Designing a minibinder for a zinc finger RNA-binding protein-like target

The target is a zinc finger RNA-binding protein-like sequence from Bilateria, possibly a single domain of a larger protein. Its binding site brings together helical surfaces, a short strand and adjoining loops.

Target sequence: MDDAKVEASKPATPSQGDSKTEDSLSALAALQSDVQPVGHDYVEEVRNDEGKVIRFHCKLCECSFNDPNAKEMHLKGRRHRLQYKKKVNPELQVEVKPSIRARKIQEEKMRKQMQKEEYWRRREEEERWRMEMRYG

Starting binder, 68 residues: SNNSLVSLKSALTYAEIFVYDFFYDLPEEDKRELIRRIKREIRKEGEEATWRRFMEIFIRVSREFLLQ

Computed backbone of the complex, before any changes:
């Protein structure tokens, strides 16, 4: 039960939990169409002299794309949807999730605490048993 | 379309933008590392790739990173 991990580096052991796996898969689901893009009215199209769209600019996030696929992917992004909620539609429901690394760290801290509590519980049981054997 | 071409310069910029767009809640250290890994794989494609190929790289590297 030695938990002396390297403190100057990343956590040594990733902890596992069902919510972490679901959070990771949920973050990727937006790339595969489960999330509706929002804020198309806030994307400016920059056109050349021939009228062809050569760039898309998101006024909410101040970023640009020269590919319509990249623009659509951006409008599905969590950060963009949070910006849209903040600046345009406060009623939009955007899921809030803790970071995966922060959750892993918290789970490891709780695991170490439980191990420490079990260690002390066993030592208390051994002391009581020792006393009973001595005076029993 | 998925067959449209993405230059290396654009793809490297998109890797940064999309990691921040989609993995907003990751710690900054993790975002920078994921971006580095995606860019490394993108550079293996040469001076341009299709949008489909870019998305395949982005999804694969992100999934591997998040599930490690």
């Amino acid at each position: 039960m030695d938990d002396a991990k390297v403190e100057a580096s990343k956590p040594a052991t990733p902890s596992q939990g069902d919510s972490k796996t679901e959070d990771s898969l949920s973050a990727l689901a937006a790339l595969q169409s489960d999330v509706q893009p929002v804020g198309h009215d806030y994307v400016e199209e920059v056109r050349n002299d021939e009228g062809k769209v050569i760039r898309f600019h998101c006024k909410l996030c101040e970023c640009s794309f020269n590919d319509p696929n990249a623009k659509e992917m951006h409008l599905k992004g969590r950060r963009h949807r949070l910006q849209y909620k903040k600046k345009v539609n406060p009623e939009l429901q955007v899921e809030v999730k803790p970071s995966i690394r922060a959750r892993k760290i918290q789970e490891e801290k709780m695991r170490k605490q439980m191990q420490k509590e079990e260690y002390w519980r066993r030592r208390e049981e051994e002391e009581r048993w020792r006393m009973e054997m001595r005076y029993g | 379309s998925n067959n449209s071409l993405v230059s290396l310069k654009s793809a490297l910029t998109y890797a940064e933008i999309f990691v921040y767009d989609f993995f907003y809640d990751l710690p900054e250290e993790d975002k920078r590392e994921l971006i580095r890994r995606i860019k490394r794989e993108i550079r293996k494609e040469g001076e341009e790739a299709t949008w489909r190929r870019f998305m395949e790289i982005f999804i694969r590297v992100s999934r591997e990173f998040l599930l490690q």

On the target, the site runs from the strand residues S64 and F65, through a loop at N66 and D67, to a mostly helical stretch from N69 to L82. L28 and L31 contribute from another helix. The binder meets this surface mainly with its first and third helices. All structures and binding effects here are computed, and none has been measured. Each step alters the current lead, the best design so far, and is compared with it.

What happens with Y to F at position 14 together with D to W at position 21? In the binder's first helix, Y14 rests on target F65 and A70 and hydrogen-bonds to N66. Binder D21 hydrogen-bonds to target H74 and pairs backbone to backbone with R78 and R79. Predicted affinity falls sharply, and no reliable bound arrangement emerges. Both substitutions remove hydrogen-bonding groups, but their effects cannot be separated here.

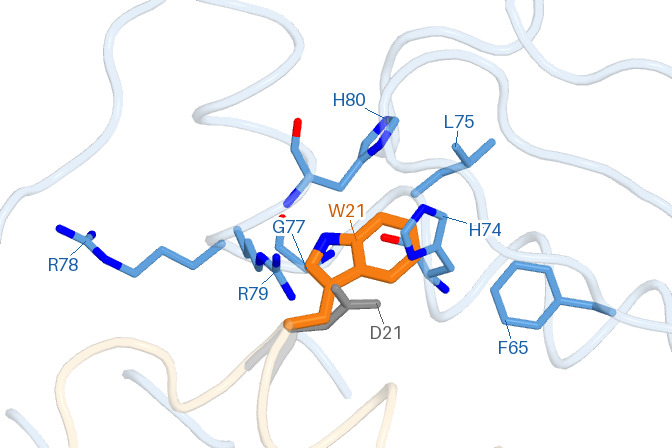
D to W at position 21, overlaid on the earlier pose near target H74, R78 and R79, with the old side chain gray, the new one orange and target residues blue, as in all close-ups. These views use one predicted model apiece and draw its polar contacts as dashes; some don't hold up in repeat predictions, and the text doesn't count them.

How does F to A at position 22 fare? Binder F22, at the end of the first helix, lies against target L31, M73, K76 and G77. The variant is predicted to bind worse. Alanine only grazes target A27, L31 and R78, the binder shifts, and its hydrogen bond from S10 to target N66 disappears. A methyl group probably cannot fill the space the ring occupied.

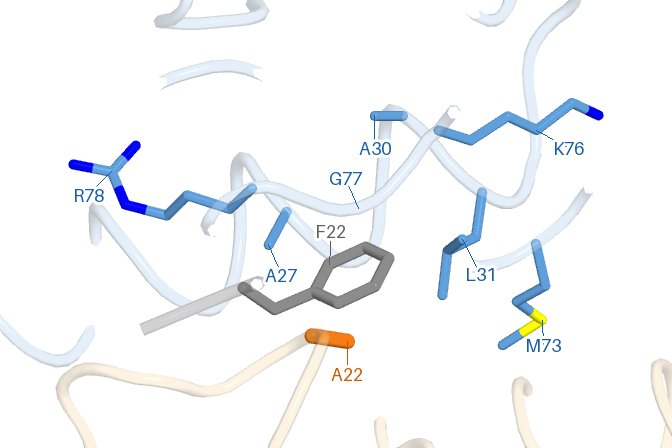
F to A at position 22, with target A27, L31, M73, K76, G77 and R78.

What about Y to R at position 14? The binder's tyrosine combines packing on target F65 and A70 with hydrogen bonds to N66. This design is expected to be a much weaker binder, and its placement on the target is uncertain. Arginine can donate hydrogen bonds, but a flexible, charged chain is probably a poor replacement for a ring on this nonpolar patch.

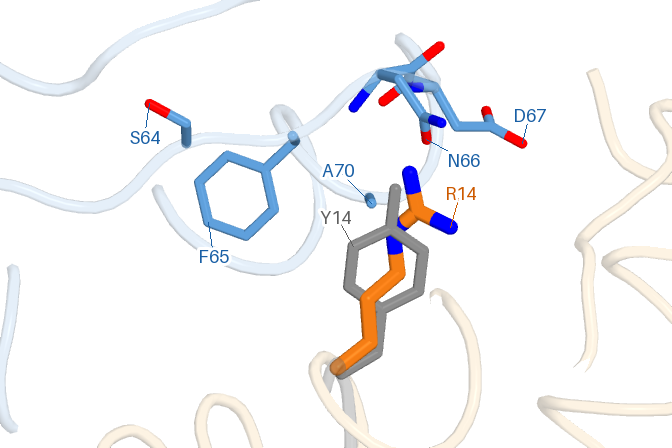
Y to R at position 14, overlaid on the earlier pose beside target F65, N66, D67 and A70.

What does F to Y at position 22 do? Here the binder's ring sits among target L31, M73, K76 and G77. Predicted affinity rises, and this variant becomes the current lead. Tyrosine keeps that packing and adds a hydrogen bond to the backbone of target M73. Its hydroxyl likely supplies a polar anchor without sacrificing the fit of the ring.

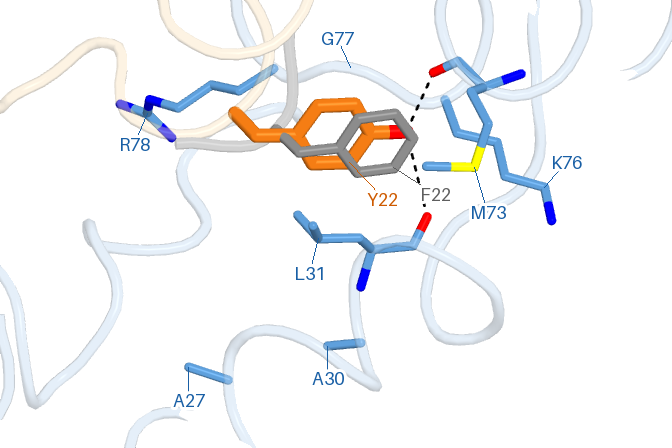
F to Y at position 22, with target L31, M73, K76 and G77.

How does L to I at position 5 compare? Near the binder's N-terminus, L5 only brushes target D67. Predicted affinity is about the same, so leucine stays. Isoleucine makes equally little contact, and although binder Y14 now also rests on target D67, that brings no evident benefit.

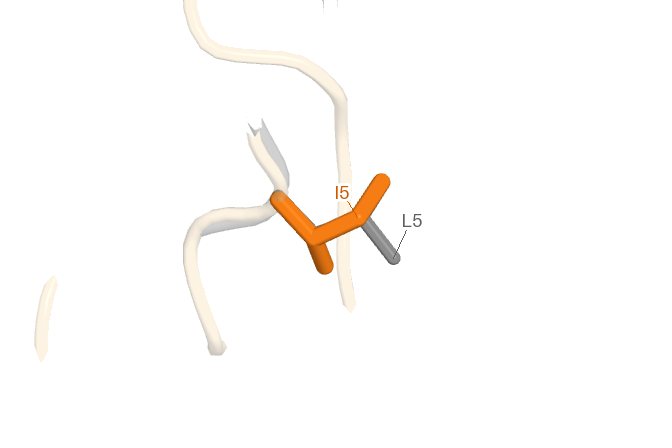
L to I at position 5, with the old binder overlaid on the new pose and no target residue near enough to draw.

What follows from S to T at position 1 plus Y to M at position 22? Binder S1 makes a backbone hydrogen bond to target N69, while Y22 packs around target M73 and bonds to its backbone. The pair is expected to reduce affinity. Threonine keeps the bond to N69. Methionine still reaches target L31, M73 and G77, but loses K76 and the hydrogen bond. The missing tyrosine is the likelier cause, though neither substitution is tested alone.

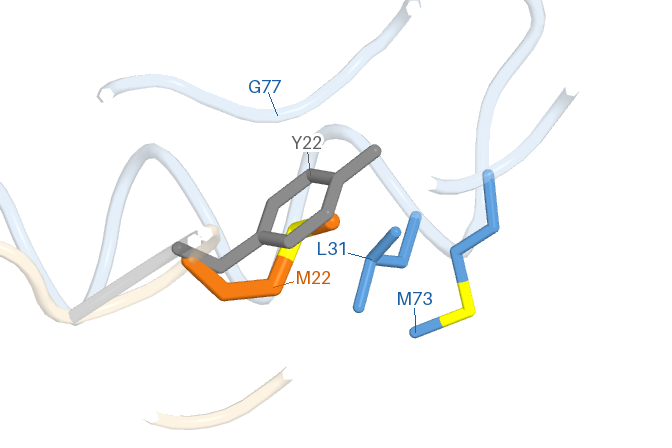
Y to M at position 22, with the old binder overlaid on the new pose beside target L31, M73 and G77.

Now take W to Q at position 51 and R to L at position 63: what is their effect? In the binder's third helix, W51 covers target N69, A70 and M73, whereas R63 only skims L25 and L28. The variant is predicted to bind far worse. Leucine settles against target S24 and L28, but glutamine finds no lasting contact. Losing the broad aromatic surface plausibly outweighs the new packing, although the two effects are entangled.

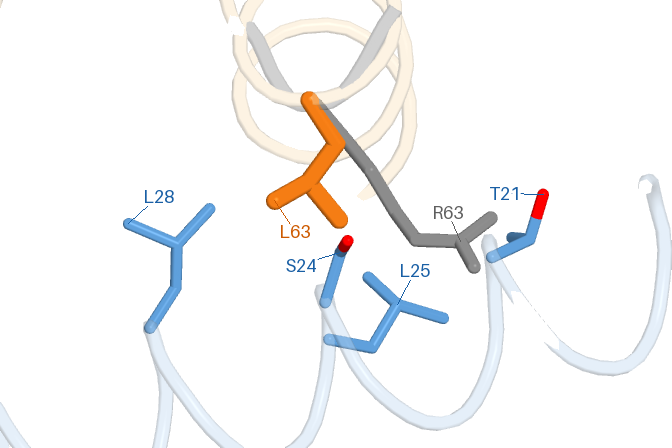
R to L at position 63, with the old binder overlaid on the new pose near target S24, L25 and L28.

What if W to Q at position 51 comes with D to Y at position 30? Binder W51 lies across target N69, A70 and M73, and D30, in the second helix, has no stable target contact in the current lead. Predicted affinity again falls steeply. The binder shifts, with Q51 touching only target N69, while Y30 packs on target A12, T13 and P14 and forms backbone hydrogen bonds there. Two poor predictions sharing Q51 point toward the lost ring, without isolating it.

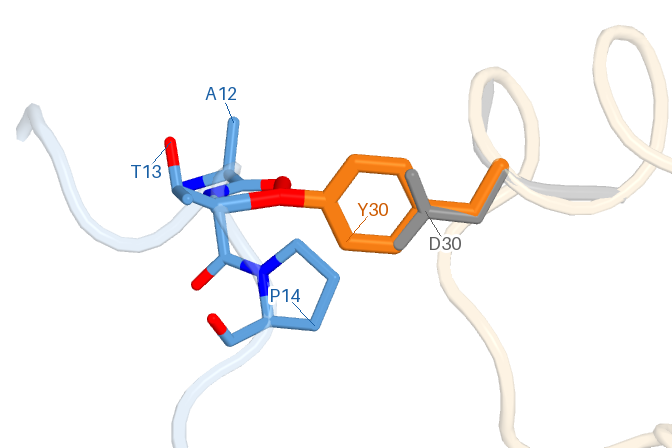
D to Y at position 30, with the old binder overlaid on the new pose beside target A12, T13 and P14.

Does P to K at position 27 matter? This binder proline, in the loop after the first helix, has no consistent target partner in the current lead. The substitution is expected to leave affinity essentially unchanged, and proline is kept. Lysine finds no partner either, which probably explains why the added charge counts for little.

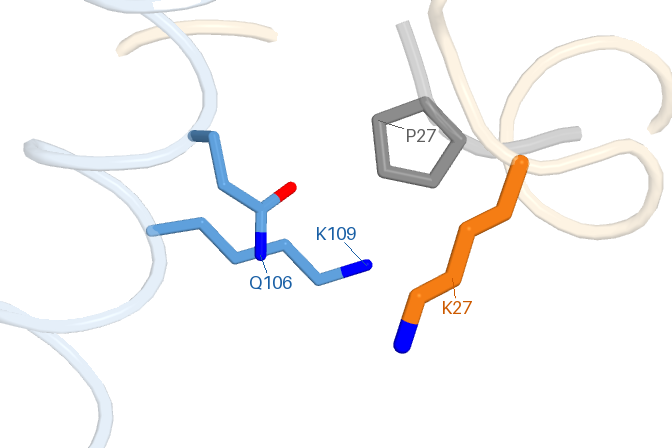
P to K at position 27, with target Q106 and K109.

Where does F to N at position 58 lead? From the binder's third helix, F58 leans on target L31. The result is expected to be a far weaker binder. Asparagine makes no sustained contact, the pose moves, and binder F18 loses its packing on target F65, A70 and H74. This wider disturbance suggests that F58 both covers L31 and helps hold the binder's interface in shape.

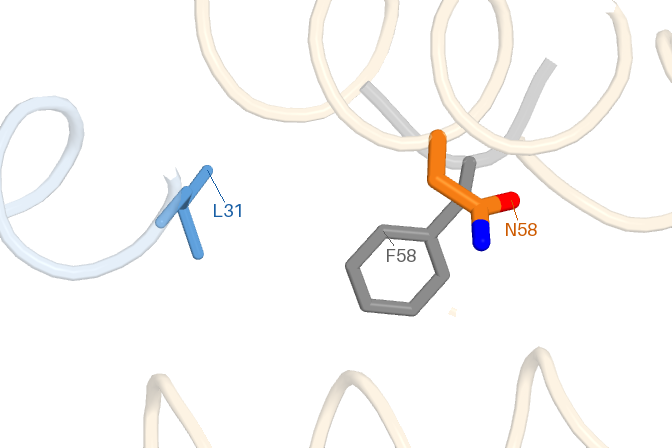
F to N at position 58, with target L31.

How does V do in a substitution of Y to V at position 22? Binder Y22 contacts target L31, M73, K76 and G77, with its hydrogen bond to the M73 backbone. Predicted affinity falls a long way. Valine touches only target A27, and binder Y14 loses its packing on target F65 and its bond to the N66 backbone. Being hydrophobic is apparently not enough: valine lacks the ring's reach, and its branching may also suit the helix poorly.

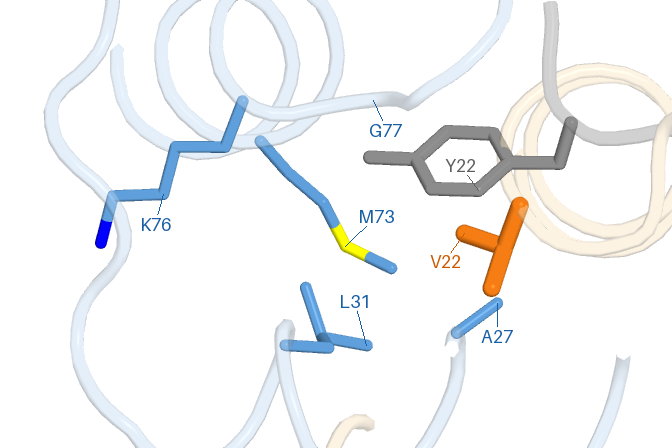
Y to V at position 22, with target A27, L31, M73, K76 and G77.

What comes of T to Y at position 13 with W to F at position 51? Binder T13, in the first helix, makes no regular target contact, while W51 rests on target N69, A70 and M73. This design is predicted to bind better, and both substitutions enter the current lead. In a shifted pose, Y13 hydrogen-bonds to the backbone of target S64, and F51 retains the tryptophan's partners. The longer reach to the strand may help, as may the smaller ring, but neither can be credited alone.

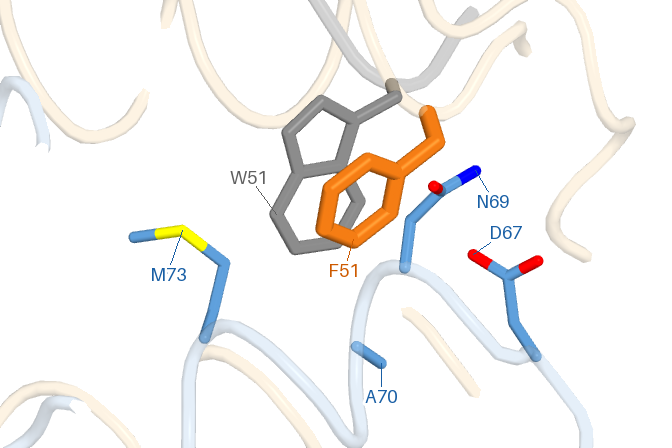
W to F at position 51, with target D67, N69, A70 and M73.

What is the effect of D to E at position 30? In the current lead, binder D30 makes only glancing contact with target I105. Predicted affinity holds roughly level, so aspartate remains. The pose shifts, but the longer acid engages nothing consistently, as might be expected at the fringe of the interface.

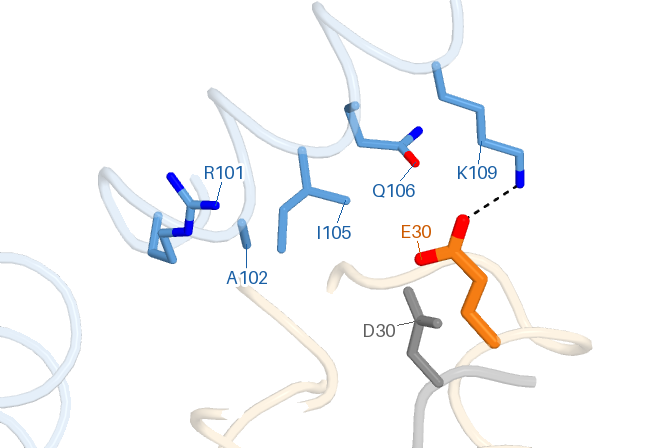
D to E at position 30, with target R101, I105 and K109.

And L to V at position 66? Near the end of the binder's third helix, L66 just brushes target A27. The substitution is expected to enhance affinity, and V66 is carried forward. Valine has no persistent target contact, and as the pose shifts, binder D25 leaves target P98 and binder L67 leaves target S24. The contacts do not explain the gain.

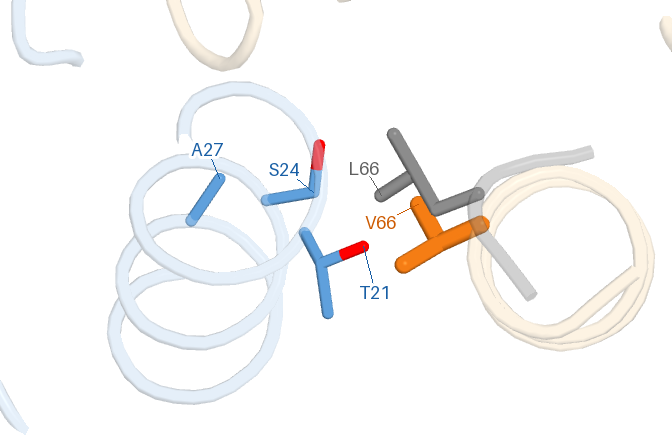
L to V at position 66, with target T21, S24 and A27.

How does the design respond to F to A at position 51? The binder's phenylalanine covers target N69, A70 and M73. It is predicted to bind much worse. Alanine scarcely reaches target D67 and N69, the binder moves, and hydrogen bonds from binder S4 to target N69 and from binder Y13 to target S64 are lost. This single substitution supports the idea that a ring here seats the binder, whether tryptophan or phenylalanine.

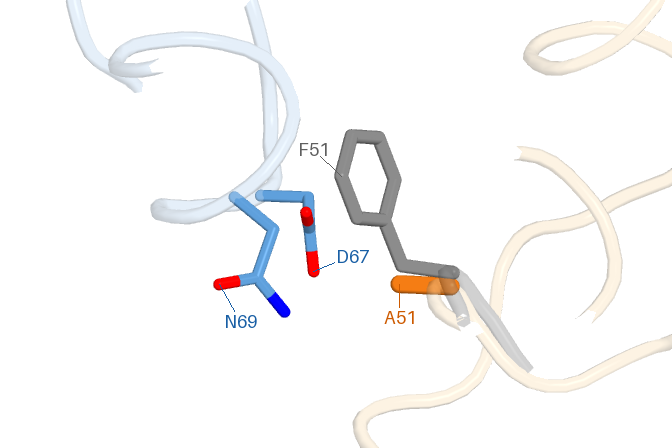
F to A at position 51, with the old binder overlaid on the new pose near target D67 and N69.

What does D to Y at position 21 bring? Binder D21 packs against and hydrogen-bonds to target H74, and its backbone pairs with R78 and R79. Predicted affinity drops heavily, with no dependable pose to inspect. As with the earlier tryptophan, a bulky ring may crowd the backbone pairing while removing an acid well suited to this basic neighbourhood.

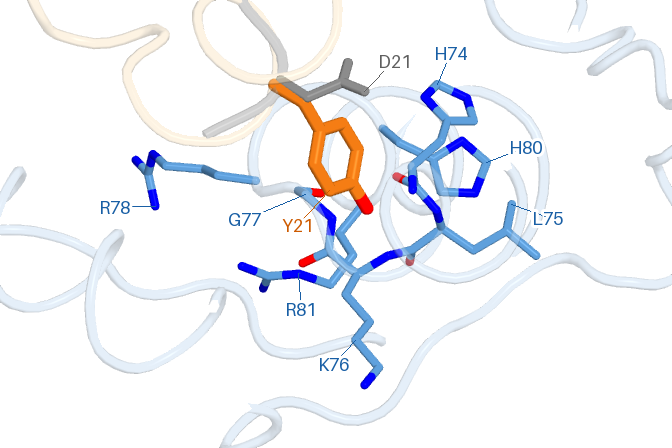
D to Y at position 21, overlaid on the earlier pose near target H74, G77, R78 and H80.

How does D to N at position 30 turn out? Binder D30 has no fixed target partner in the current lead. The variant is predicted to bind about as well, and it is not adopted. Asparagine also lacks a partner. A salt bridge appears between binder D21 and target R79 without a clear benefit, and the charge at position 30 seems to matter little.

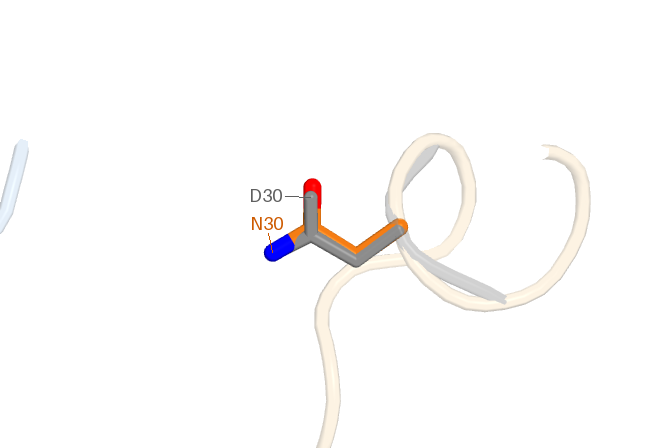
D to N at position 30, with the old binder overlaid on the new pose and no target residue near enough to draw.

The best design overall carries T to Y at position 13, F to Y at position 22, W to F at position 51 and L to V at position 66. It is predicted to bind far better than the starting binder, with a confidently modelled interface.

Final sequence: SNNSLVSLKSALYYAEIFVYDYFYDLPEEDKRELIRRIKREIRKEGEEATFRRFMEIFIRVSREFVLQ

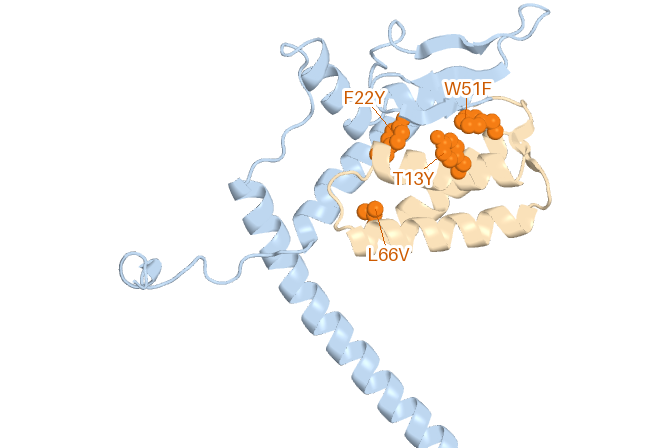
The final complex, with the target pale blue, the binder pale orange and the side chains that differ from the start as orange spheres.

Against this target, the predictions favor aromatic side chains over the surface formed by its L31, F65, A70 and M73, held in place by hydrogen bonds. On the binder, position 22 does best with tyrosine, which packs and also bonds to the target's M73 backbone. Position 51 favors a ring over target N69, A70 and M73, and F58 suits target L31. Binder Y14 joins packing on target F65 to hydrogen bonds with N66, and the compact, acidic D21 suits the target's H74, R78 and R79. Binder F18 also packs centrally, though it is never varied.

The predictions also favor binder Y13, reaching target S64, in combination with F51, and V66 for reasons that remain unclear. The conservative changes at binder positions 5 and 30, and lysine at 27, make little predicted difference. What they argue against is small or polar replacements for the rings at 22, 51 and 58, arginine at 14, and a bulky ring at 21.